# Tuning an antibody Fv against a PilZ domain-containing protein

An arginine on a β-strand of this target, a PilZ domain-containing protein from Pseudomonadota, is reached by both chains of the starting antibody Fv. Around it lie more arginines, a glutamate and a small hydrophobic patch.

Target sequence: MSTPYPNLKPVLVELRLDEVDSRGGAVAEMIASTARPMALSISPELMWYGFVLNDRGITRITPGTRAHCTISFINHDGAKEVFPCGRVAAFGDGSSTKGLIRIIRFD

Starting Fv: VH: EVQLVQSGAEVKKPGSSVKVSCKASGGIFSKSTISWVRQAPGQGLEWMGVIDLLFRILNYAQKFQGRVTITADESTSTAYMELSSLRSEDTAVYYCARGYGESPDPFYWGQGTLVTVSS VL: NFMLTQPHSVSESPGKTVTISCTRSSGSIRNGLVQWYQQRPGSAPTTVIYEEDKRPSGVPDRFSGSIDSSSNSASLTISGLKTEDEADYYCQSFDYNTYATVFGGGTKLTVL

This is the structural model for those sequences.
């Protein structure tokens, strides 16, 4: 079976989706087909990097759970420059954060 | 640079407990993963458990479940491993190890703590 | 729960090249990064390869790491062997599903 976005380059990650976001709001379930989360880089500049869940085994991630899975950044090369292997970053919707992402392997 | 300094060697009687400390310097302790690994004489490396302070995960190897307790004190940047109900086969060098940055894979190693369990 | 299998021992002459294998029993070798540790008798392990193929500061460039998806394995290659390379070598990968560190059984390298 192919991945949901077969033309995008894979990145192996560990995601933790929190139950409560950084503003105290309840976090919604992430649906792989529609979610458009963004990882936050604070160095060298404050910038958000959009990504999609791109794993044939993942259709959703429930608040309060972790996933070991494949994602893809929309701007793969830009993300690779700022998120080296092992880096943990917050992710969210571009204004608040709802979890953590650990970069394991860029492909 | 990150350094890990462990407490000194201990001689214990069977049935007692030992608590080994691992003081970290450098890096950001609250974003790190600390693993505990032992090595019996002439044997390979044996993983005992992990505390991931960033993802807030604590897990033990099944072999040690019920006998091992791993904790951390962020105010002193010190991790601890306590092993109870000691037996002679628990005689080993006990290592703490810390991941590079936020990685859970061991990278920095403590010097080791010899624990000898004998009557 | 996967295992990492290494040869028990390998040997080679000074100046030559040795490769130590590390084969993953289940799931892809690519599901975690592979790291390598050197341990001399009486000493703590030291990291010689991290994040698959990177060397810590102070580790000579004659040490290299790689993976091979087709054989589901990782390799540590040491070129230009020196007698000081005689040690035990362990591979390691993390199991993100069980949150456990998995070590290979270790390989004793003898430099003849």
């Amino acid at each position: 079976m192919s991945t949901p976005y077969p033309n995008l380059k894979p990145v192996l990650v560990e995601l933790r989706l929190d139950e409560v976001d950084s503003r105290g709001g309840a976090v919604a379930e992430m649906i792989a087909s529609t979610a458009r989360p963004m990882a936050l880089s604070i160095s060298p500049e404050l910038m958000w990097y959009g990504f999609v869940l791109n794993d044939r085994g993942i259709t959703r991630i429930t608040p309060g759970t972790r996933a070991h899975c494949t994602i893809s950044f929309i701007n793969h090369d830009g993300a690779k420059e700022v998120f080296p292997c092992g880096r943990v970053a917050a992710f969210g919707d571009g204004s608040s954060t709802k979890g953590l992402i650990r970069i394991i392997r860029f492909d | 640079e990150v350094q890990l300094v462990q407490s000194g060697a201990e001689v214990k009687k069977p049935g007692s407990s030992v608590k080994v400390s691992c003081k970290a310097s450098g890096g950001i302790f609250s974003k790190s993963t600390i693993s505990w690994v032992r090595q019996a004489p002439g044997q390979g490396l044996e993983w005992m458990g992990v505390i991931d302070l960033l993802f807030r995960i604590l897990n033990y190897a099944q072999k040690f479940q019920g006998r091992v307790t791993i904790t951390a004190d962020e105010s002193t940047s010190t991790a601890y491993m306590e092993l109870s109900s000691l037996r002679s086969e628990d005689t080993a060098v006990y290592y703490c190890a810390r991941g590079y940055g936020e990685s859970p894979d061991p990278f920095y190693w403590g010097q080791g703590t010899l624990v000898t369990v004998s009557s | 729960n996967f295992m990492l299998t290494q040869p028990h021992s390998v040997s080679e002459s000074p100046g030559k090249t040795v490769t130590i294998s590390c084969t993953r029993s289940s799931g892809s070798i690519r599901n975690g990064l592979v790291q390598w540790y050197q341990q001399r008798p009486g000493s703590a392990p030291t990291t010689v390869i991290y994040e698959e193929d990177k060397r810590p500061s102070g580790v000579p460039d004659r040490f290299s790491g790689s993976i091979d998806s087709s054989s589901n394995s990782a390799s540590l290659t040491i070129s230009g062997l020196k007698t000081e390379d005689e040690a035990d070598y362990y591979c390691q990968s993390f199991d993100y599903n069980t949150y456990a560190t998995v070590f290979g059984g270790g390989t004793k390298l003898t430099v003849l």

All structures and binding changes here are computed predictions, not measurements. Heavy and light chain residues carry H: and L:, target residues have no prefix, and numbering is sequential along each chain.

That arginine is R102, which forms a salt bridge with H:D52. The heavy chain also covers V88 and L100, while the light chain meets H68, I104 and R105. Each design below modifies the working design, meaning the best so far.

## Design 1: H:L54I

H:L54, in CDR-H2, rests against V88 and L100 and hydrogen bonds to R16 through its backbone. In the prediction, H:L54I looks like a better binder than the starting Fv, and it becomes the working design.

Isoleucine keeps only the V88 contact, but H:E102 gains a salt bridge to R87 and a hydrogen bond to the V88 backbone. The benefit may therefore be indirect, with the β-branched residue letting CDR-H3 settle better.

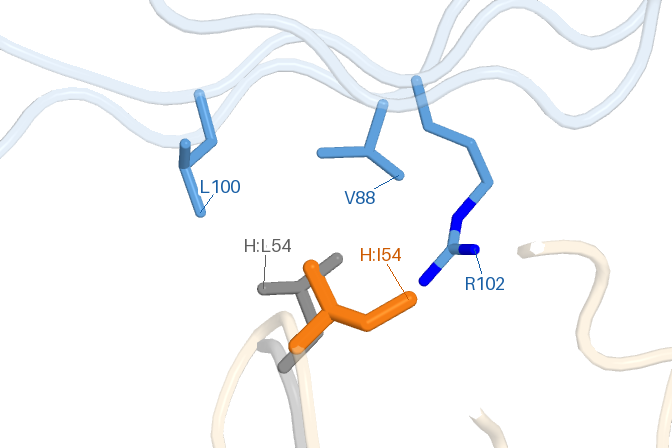
H:L54I beside V88, L100 and R102, with the old side chain gray, the new one orange and target residues blue. Here and below, any dashes link polar atoms that lie close in one sampled model; some don't hold up in repeat predictions, and the text doesn't count them.

## Design 2: L:Y99E

L:Y99, in CDR-L3, hydrogen bonds to E14 and R102 and lies against E14. Compared with the working design, the variant's computed binding is judged worse.

Glutamate loses these interactions and puts a negative charge near E14. Even on an arginine-rich surface, an acid can apparently meet the wrong neighbor.

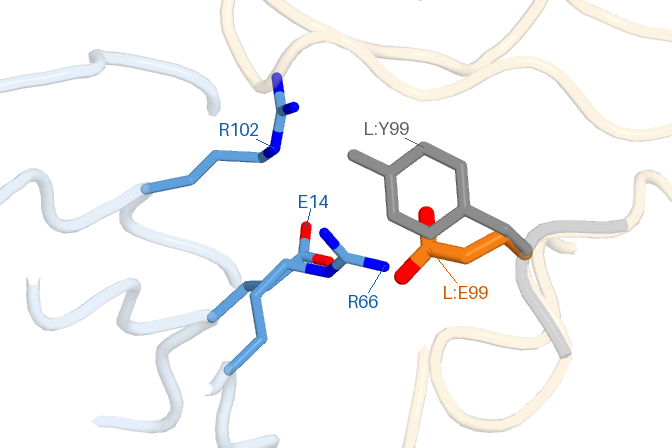
L:Y99E with E14, R66 and R102.

## Design 3: H:I54F, L:L33K, L:Y96L

H:I54 touches V88, L:L33 in CDR-L1 grazes I104 and R105, and L:Y96 in CDR-L3 lies against E14, H68 and I104. This variant is predicted to bind far less avidly than the working design.

It cannot be placed reliably on the target. Crowding at V88, lysine near R105 and the missing tyrosine ring are all plausible causes.

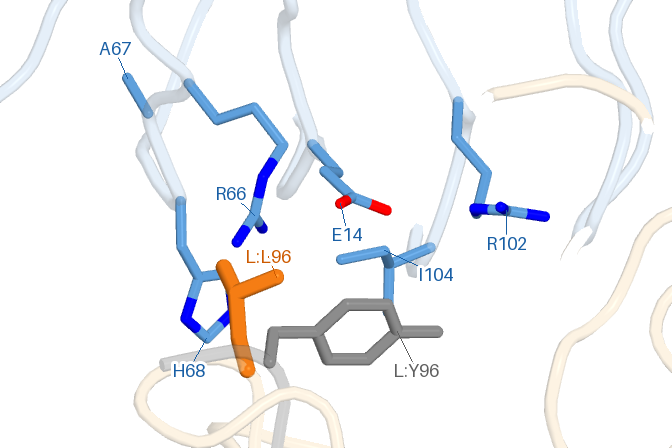
L:Y96L overlaid on the earlier design's pose, near E14, H68 and I104.

## Design 4: H:P104V, L:E52D

H:P104 in CDR-H3 leans on R102, and L:E52 in CDR-L2 forms a salt bridge with R105. Together the changes shift predicted binding favorably, and both carry forward.

Each new residue keeps its predecessor's contact. L:L33 now sits against I104, L:R30 trades its D107 salt bridge for a hydrogen bond to that residue's backbone, and H:D52 comes near the like-charged E14. A subtly better fit is possible, but neither change can be credited alone.

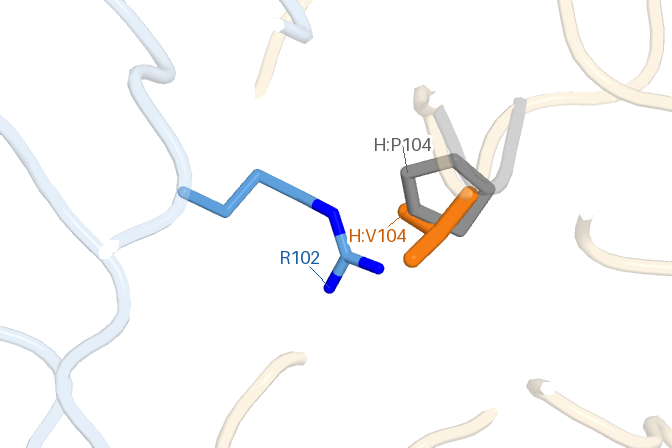
H:P104V next to R102.

## Design 5: H:I28T, H:I57V

H:I28 in CDR-H1 has no consistent target contact, while H:I57 in CDR-H2 touches R66. As modelled, the variant looks like neither a better nor a worse binder, so the working design stays.

Valine still reaches R66, threonine remains unengaged, and L:R30 switches back to its D107 salt bridge. A slightly smaller aliphatic residue seems adequate beside R66.

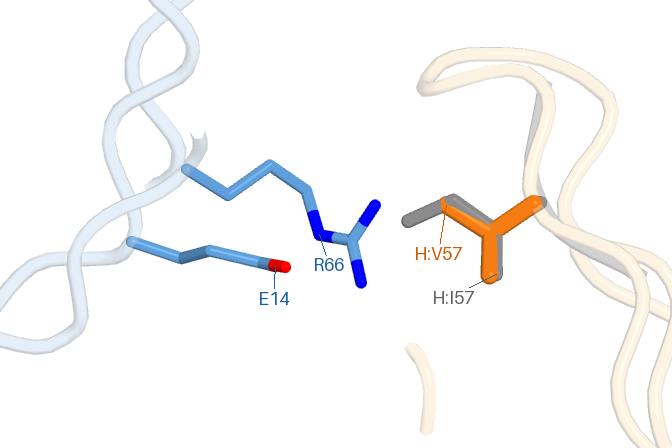
H:I57V with E14 and R66.

## Design 6: H:E102T, L:Y96L, L:Y99F

H:E102 engages R87, V88 and R102. L:Y96 covers E14, H68 and I104, and L:Y99 hydrogen bonds to E14 and R102. Set against the working design, this variant's predicted binding comes out far worse.

No dependable binding geometry emerges. The changes remove a charge, an aromatic ring and a hydrogen-bonding hydroxyl respectively, and any of those losses could matter.

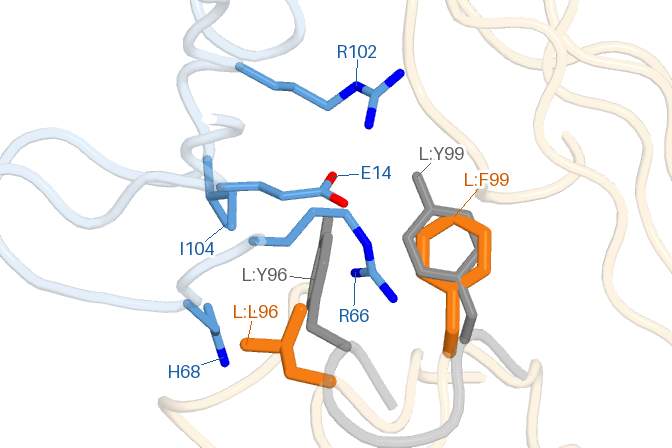
L:Y96L and L:Y99F overlaid on the earlier design's pose, near E14, H68, R102 and I104.

## Design 7: H:I54W, L:G32Q, L:E51Q

H:I54 sits on V88, the backbone of L:G32 in CDR-L1 bonds to R105, and L:E51 in CDR-L2 brushes C85. The variant is expected to bind much less avidly than the working design.

The complex is too uncertain to read contacts from. Both H:54 and L:32 grow considerably, so crowding is a reasonable guess.

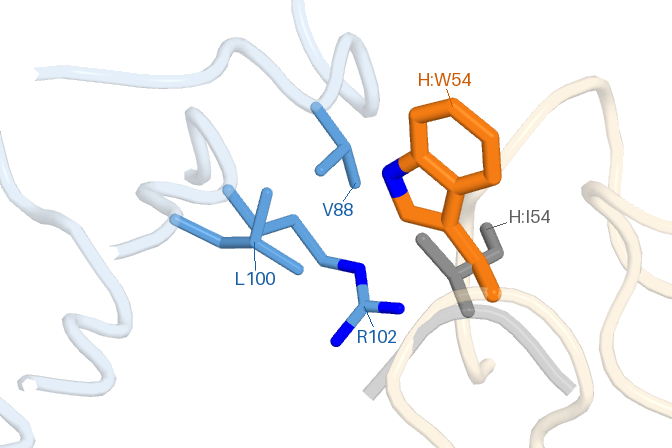
H:I54W overlaid on the earlier design's pose, near V88, L100 and R102.

## Design 8: H:R56L, L:N31Y, L:G32P

H:R56 in CDR-H2 only skims R16, while L:N31 and L:G32 make backbone hydrogen bonds to H68 and R105 respectively. Placed in the working design, these changes shift predicted binding sharply for the worse.

The Fv's position is again unresolved. Proline lacks an amide hydrogen and restricts the backbone, which could disrupt CDR-L1, though the other changes may contribute.

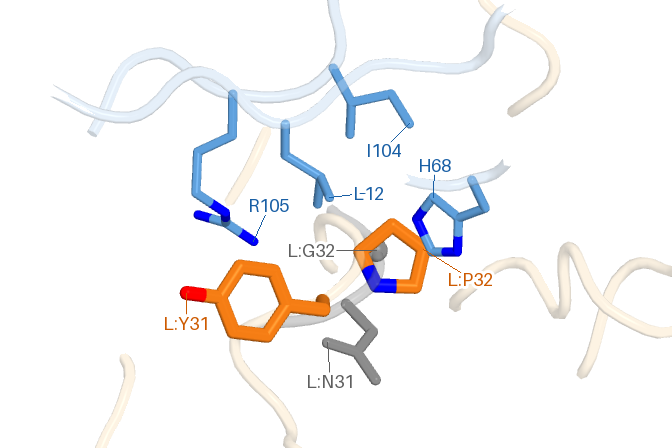
L:N31Y and L:G32P overlaid on the earlier design's pose, near L12, H68, I104 and R105.

## Design 9: H:T33A, H:I54L

H:T33 in CDR-H1 lightly touches R102, and H:I54 contacts V88. In the model, the variant looks like a far worse binder than the working design.

Leucine regains L100, but H:E102 loses its bond to the V88 backbone, and neither H:A33 nor H:V104 holds contact with R102. H:R56 also approaches the like-charged R16. This fits the preference for isoleucine in design 1, although alanine may share the blame.

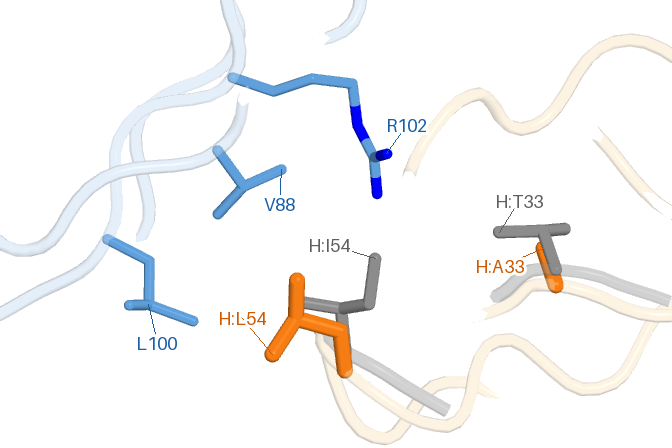
H:I54L and H:T33A with V88, L100 and R102.

## Design 10: H:T33V, L:G32S, L:D53S

H:T33 grazes R102, L:G32 bonds to R105 through its backbone, and L:D53 in CDR-L2 has no stable target partner. Weighed against the working design, computed binding is judged better, and all three changes are kept.

The new residues behave much like the old ones. L:R30 recovers its D107 salt bridge while giving up its bond to the D107 backbone and its packing against R105, and H:D52 is no longer close to E14. Better charge pairing may explain the gain, but no single change is isolated.

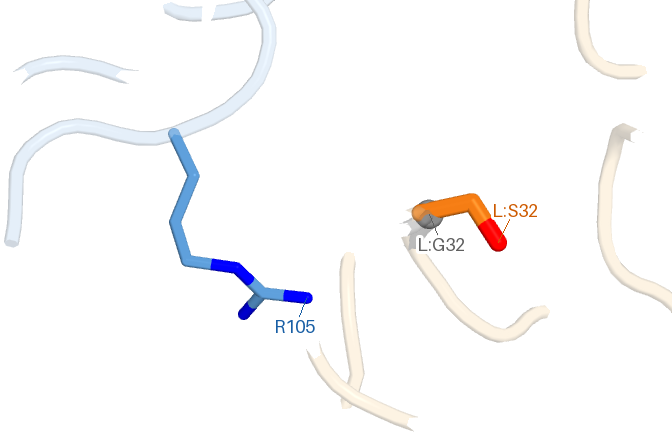
L:G32S next to R105.

## Design 11: H:V33P

H:V33 makes only glancing contact with R102. The proline variant is predicted to bind far less avidly than the working design.

That light contact persists, but H:I54 leaves V88 and H:F55 leaves I101. H:I54 instead makes a backbone bond to R16, and H:R56 pairs with D18 while nearing R16. H:33 probably helps position CDR-H2, and the new polar contacts seem a poor trade for hydrophobic ones.

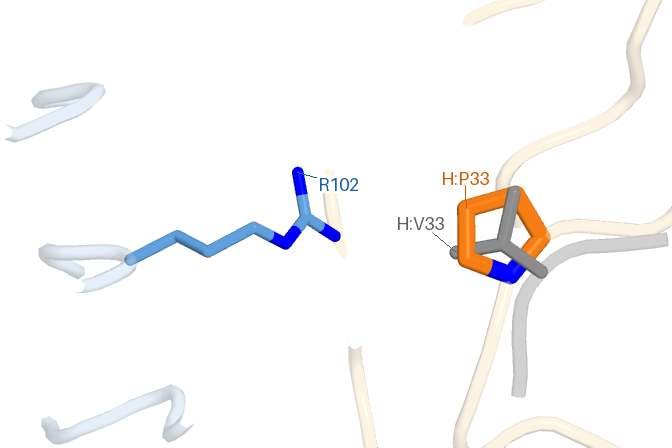
H:V33P next to R102.

## Design 12: H:I57S, H:E102D

H:I57 rests on R66, while H:E102 forms the R87 salt bridge and contacts V88 and R102. Introducing the pair shifts modelled binding unfavorably.

Serine hydrogen bonds to R66. Aspartate keeps the V88 and R102 contacts and touches R87, but the salt bridge is gone, as is the one between L:R30 and D107. The shorter acid may lack the reach, though serine's effect cannot be separated out.

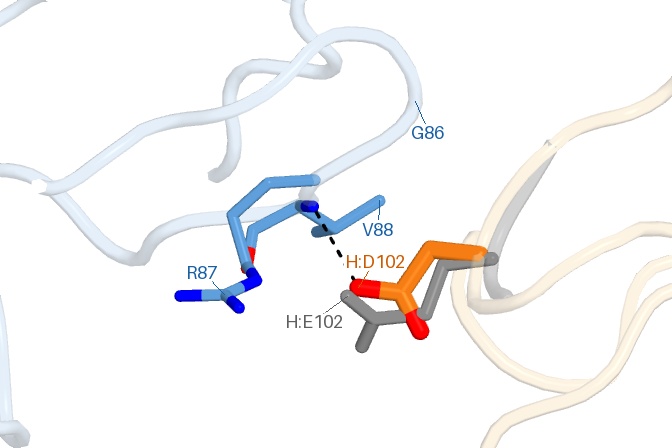
H:E102D with G86, R87 and V88.

## Design 13: H:F55W, H:I57S, L:I29Q

H:F55 in CDR-H2 nestles among E14, R16, V88, L100, I101 and R102. H:I57 touches R66, and L:I29 in CDR-L1 makes no lasting target contact. As predicted, the variant looks like a much poorer binder than the working design.

Tryptophan keeps phenylalanine's partners and adds R66, serine loses R66, and glutamine brushes R105. These modest differences do not explain so large a drop.

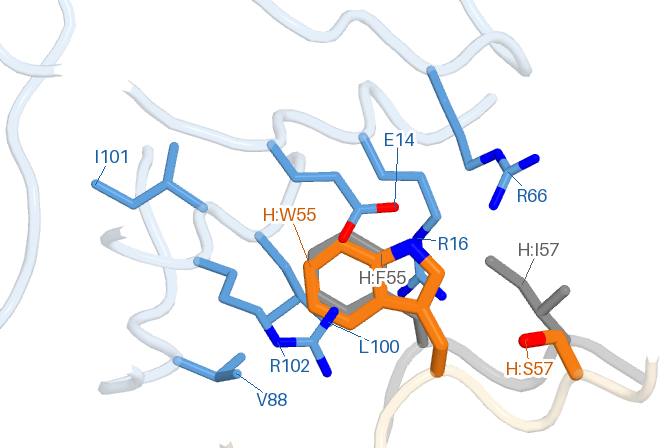
H:F55W and H:I57S with E14, R16, R66, V88, L100 and R102.

## Design 14: L:D52W

L:D52 forms a salt bridge with R105. Compared with the working design, the variant's predicted binding is judged far worse.

Tryptophan lies against R105 without balancing its charge, and L:S32 loses its backbone bond to that arginine. Since glutamate and aspartate both make the bridge, negative charge is probably what counts here.

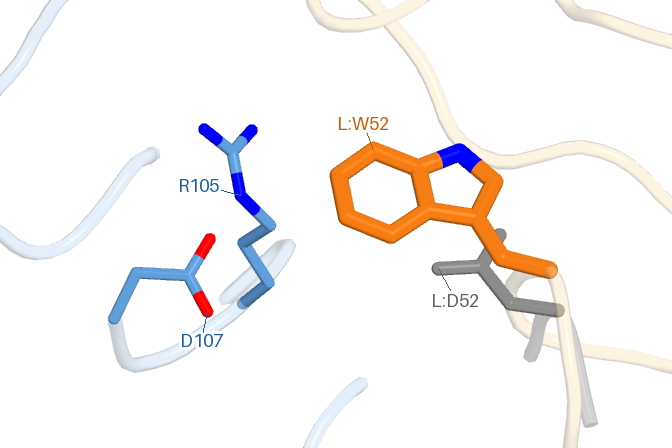
L:D52W with R105 and D107.

## Design 15: L:Y96K

L:Y96 spans E14, H68 and I104. The lysine variant is expected to bind far less avidly than the working design.

No trustworthy arrangement of the complex results. Lysine could in principle pair with E14, but a flexible, charged chain likely cannot replace a broad ring. Designs 3 and 6 are consistent with this, although their leucine comes with other changes.

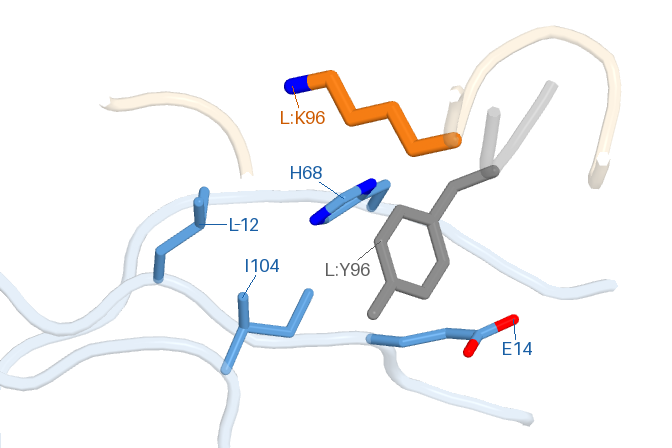
L:Y96K with L12, E14, H68 and I104.

## Design 16: H:F55V, L:R30Y

H:F55 occupies the patch around V88 and L100. L:R30 in CDR-L1 pairs with D107 and makes a backbone bond to R105. Together these changes move predicted binding strongly in the unfavorable direction.

The Fv shifts on the target: valine now meets S43, and tyrosine meets R16 and D18. H:I57 loses R66, and H:E102 loses its R87 bridge and V88 packing. Either original residue, or both, may anchor the earlier orientation.

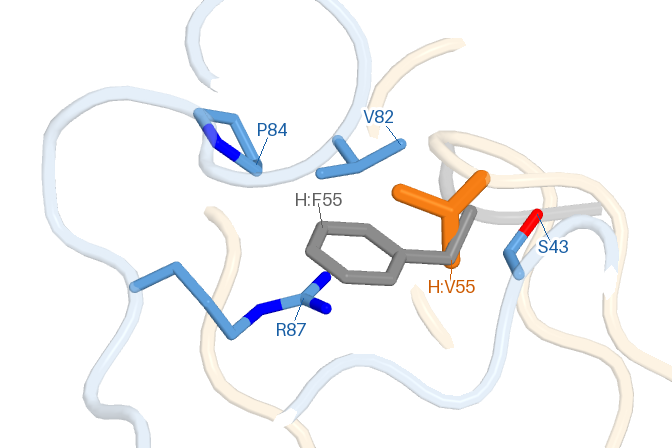
H:F55V with the old binder overlaid on the new pose, near S43, V82, P84 and R87.

## Design 17: H:F55W

H:F55 touches E14, R16, V88, L100, I101 and R102, and its backbone bonds to R16. As modelled, the variant looks like a far worse binder than the working design.

Tryptophan retains all of this and adds L15 and R66, but L:Y99 loses its hydrogen bond to E14. The larger ring may overfill the space, which could also account for design 13. Touching more residues need not mean fitting better.

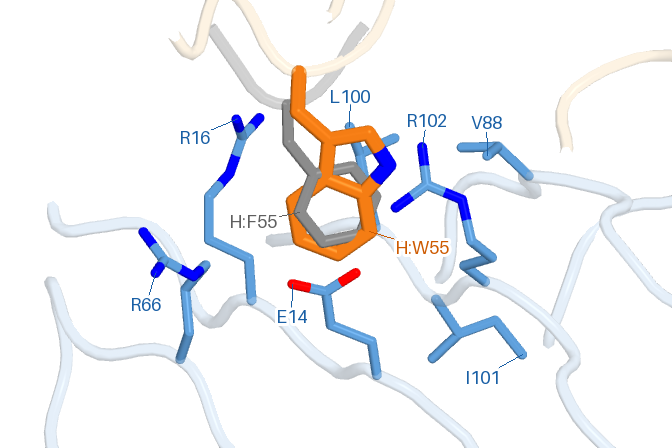
H:F55W with E14, R16, R66, V88, L100, I101 and R102.

## What this target wants from a binder

The best overall is design 10, predicted to bind far better than the starting Fv, with a confidently modelled interface. It carries H:T33V, H:L54I, H:P104V, L:G32S, L:E52D and L:D53S.

Final Fv: VH: EVQLVQSGAEVKKPGSSVKVSCKASGGIFSKSVISWVRQAPGQGLEWMGVIDLIFRILNYAQKFQGRVTITADESTSTAYMELSSLRSEDTAVYYCARGYGESVDPFYWGQGTLVTVSS VL: NFMLTQPHSVSESPGKTVTISCTRSSGSIRNSLVQWYQQRPGSAPTTVIYEDSKRPSGVPDRFSGSIDSSSNSASLTISGLKTEDEADYYCQSFDYNTYATVFGGGTKLTVL

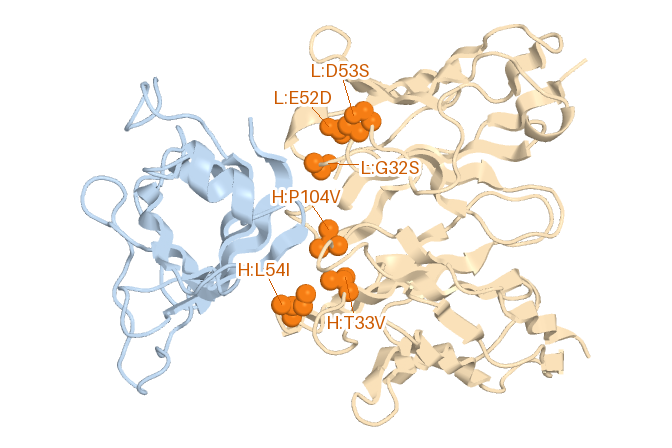
The final complex, with the target pale blue, the binder pale orange and side chains that differ from the start as orange spheres.

The predictions favor well-fitted aromatics: phenylalanine at H:55 against the V88 and L100 patch, tyrosine at L:96 across H68 and I104, and tyrosine at L:99 bonding to E14 and R102. Around them, acids meet the target's arginines, with H:D52 at R102, H:E102 at R87 and L:D52 at R105, while L:R30 pairs with D107.

In supporting positions they favor compact side chains: isoleucine at H:54, isoleucine or valine at H:57 and, on the evidence of combined changes only, valine at H:33 and H:104 and serine at L:32.

They disfavor tryptophan at H:55 or L:52, glutamate at L:99, lysine at L:96 and proline at H:33. Bulky residues at H:54 or L:32, proline at L:32 and shorter residues at H:102 are also suspect, though each appears only alongside other changes.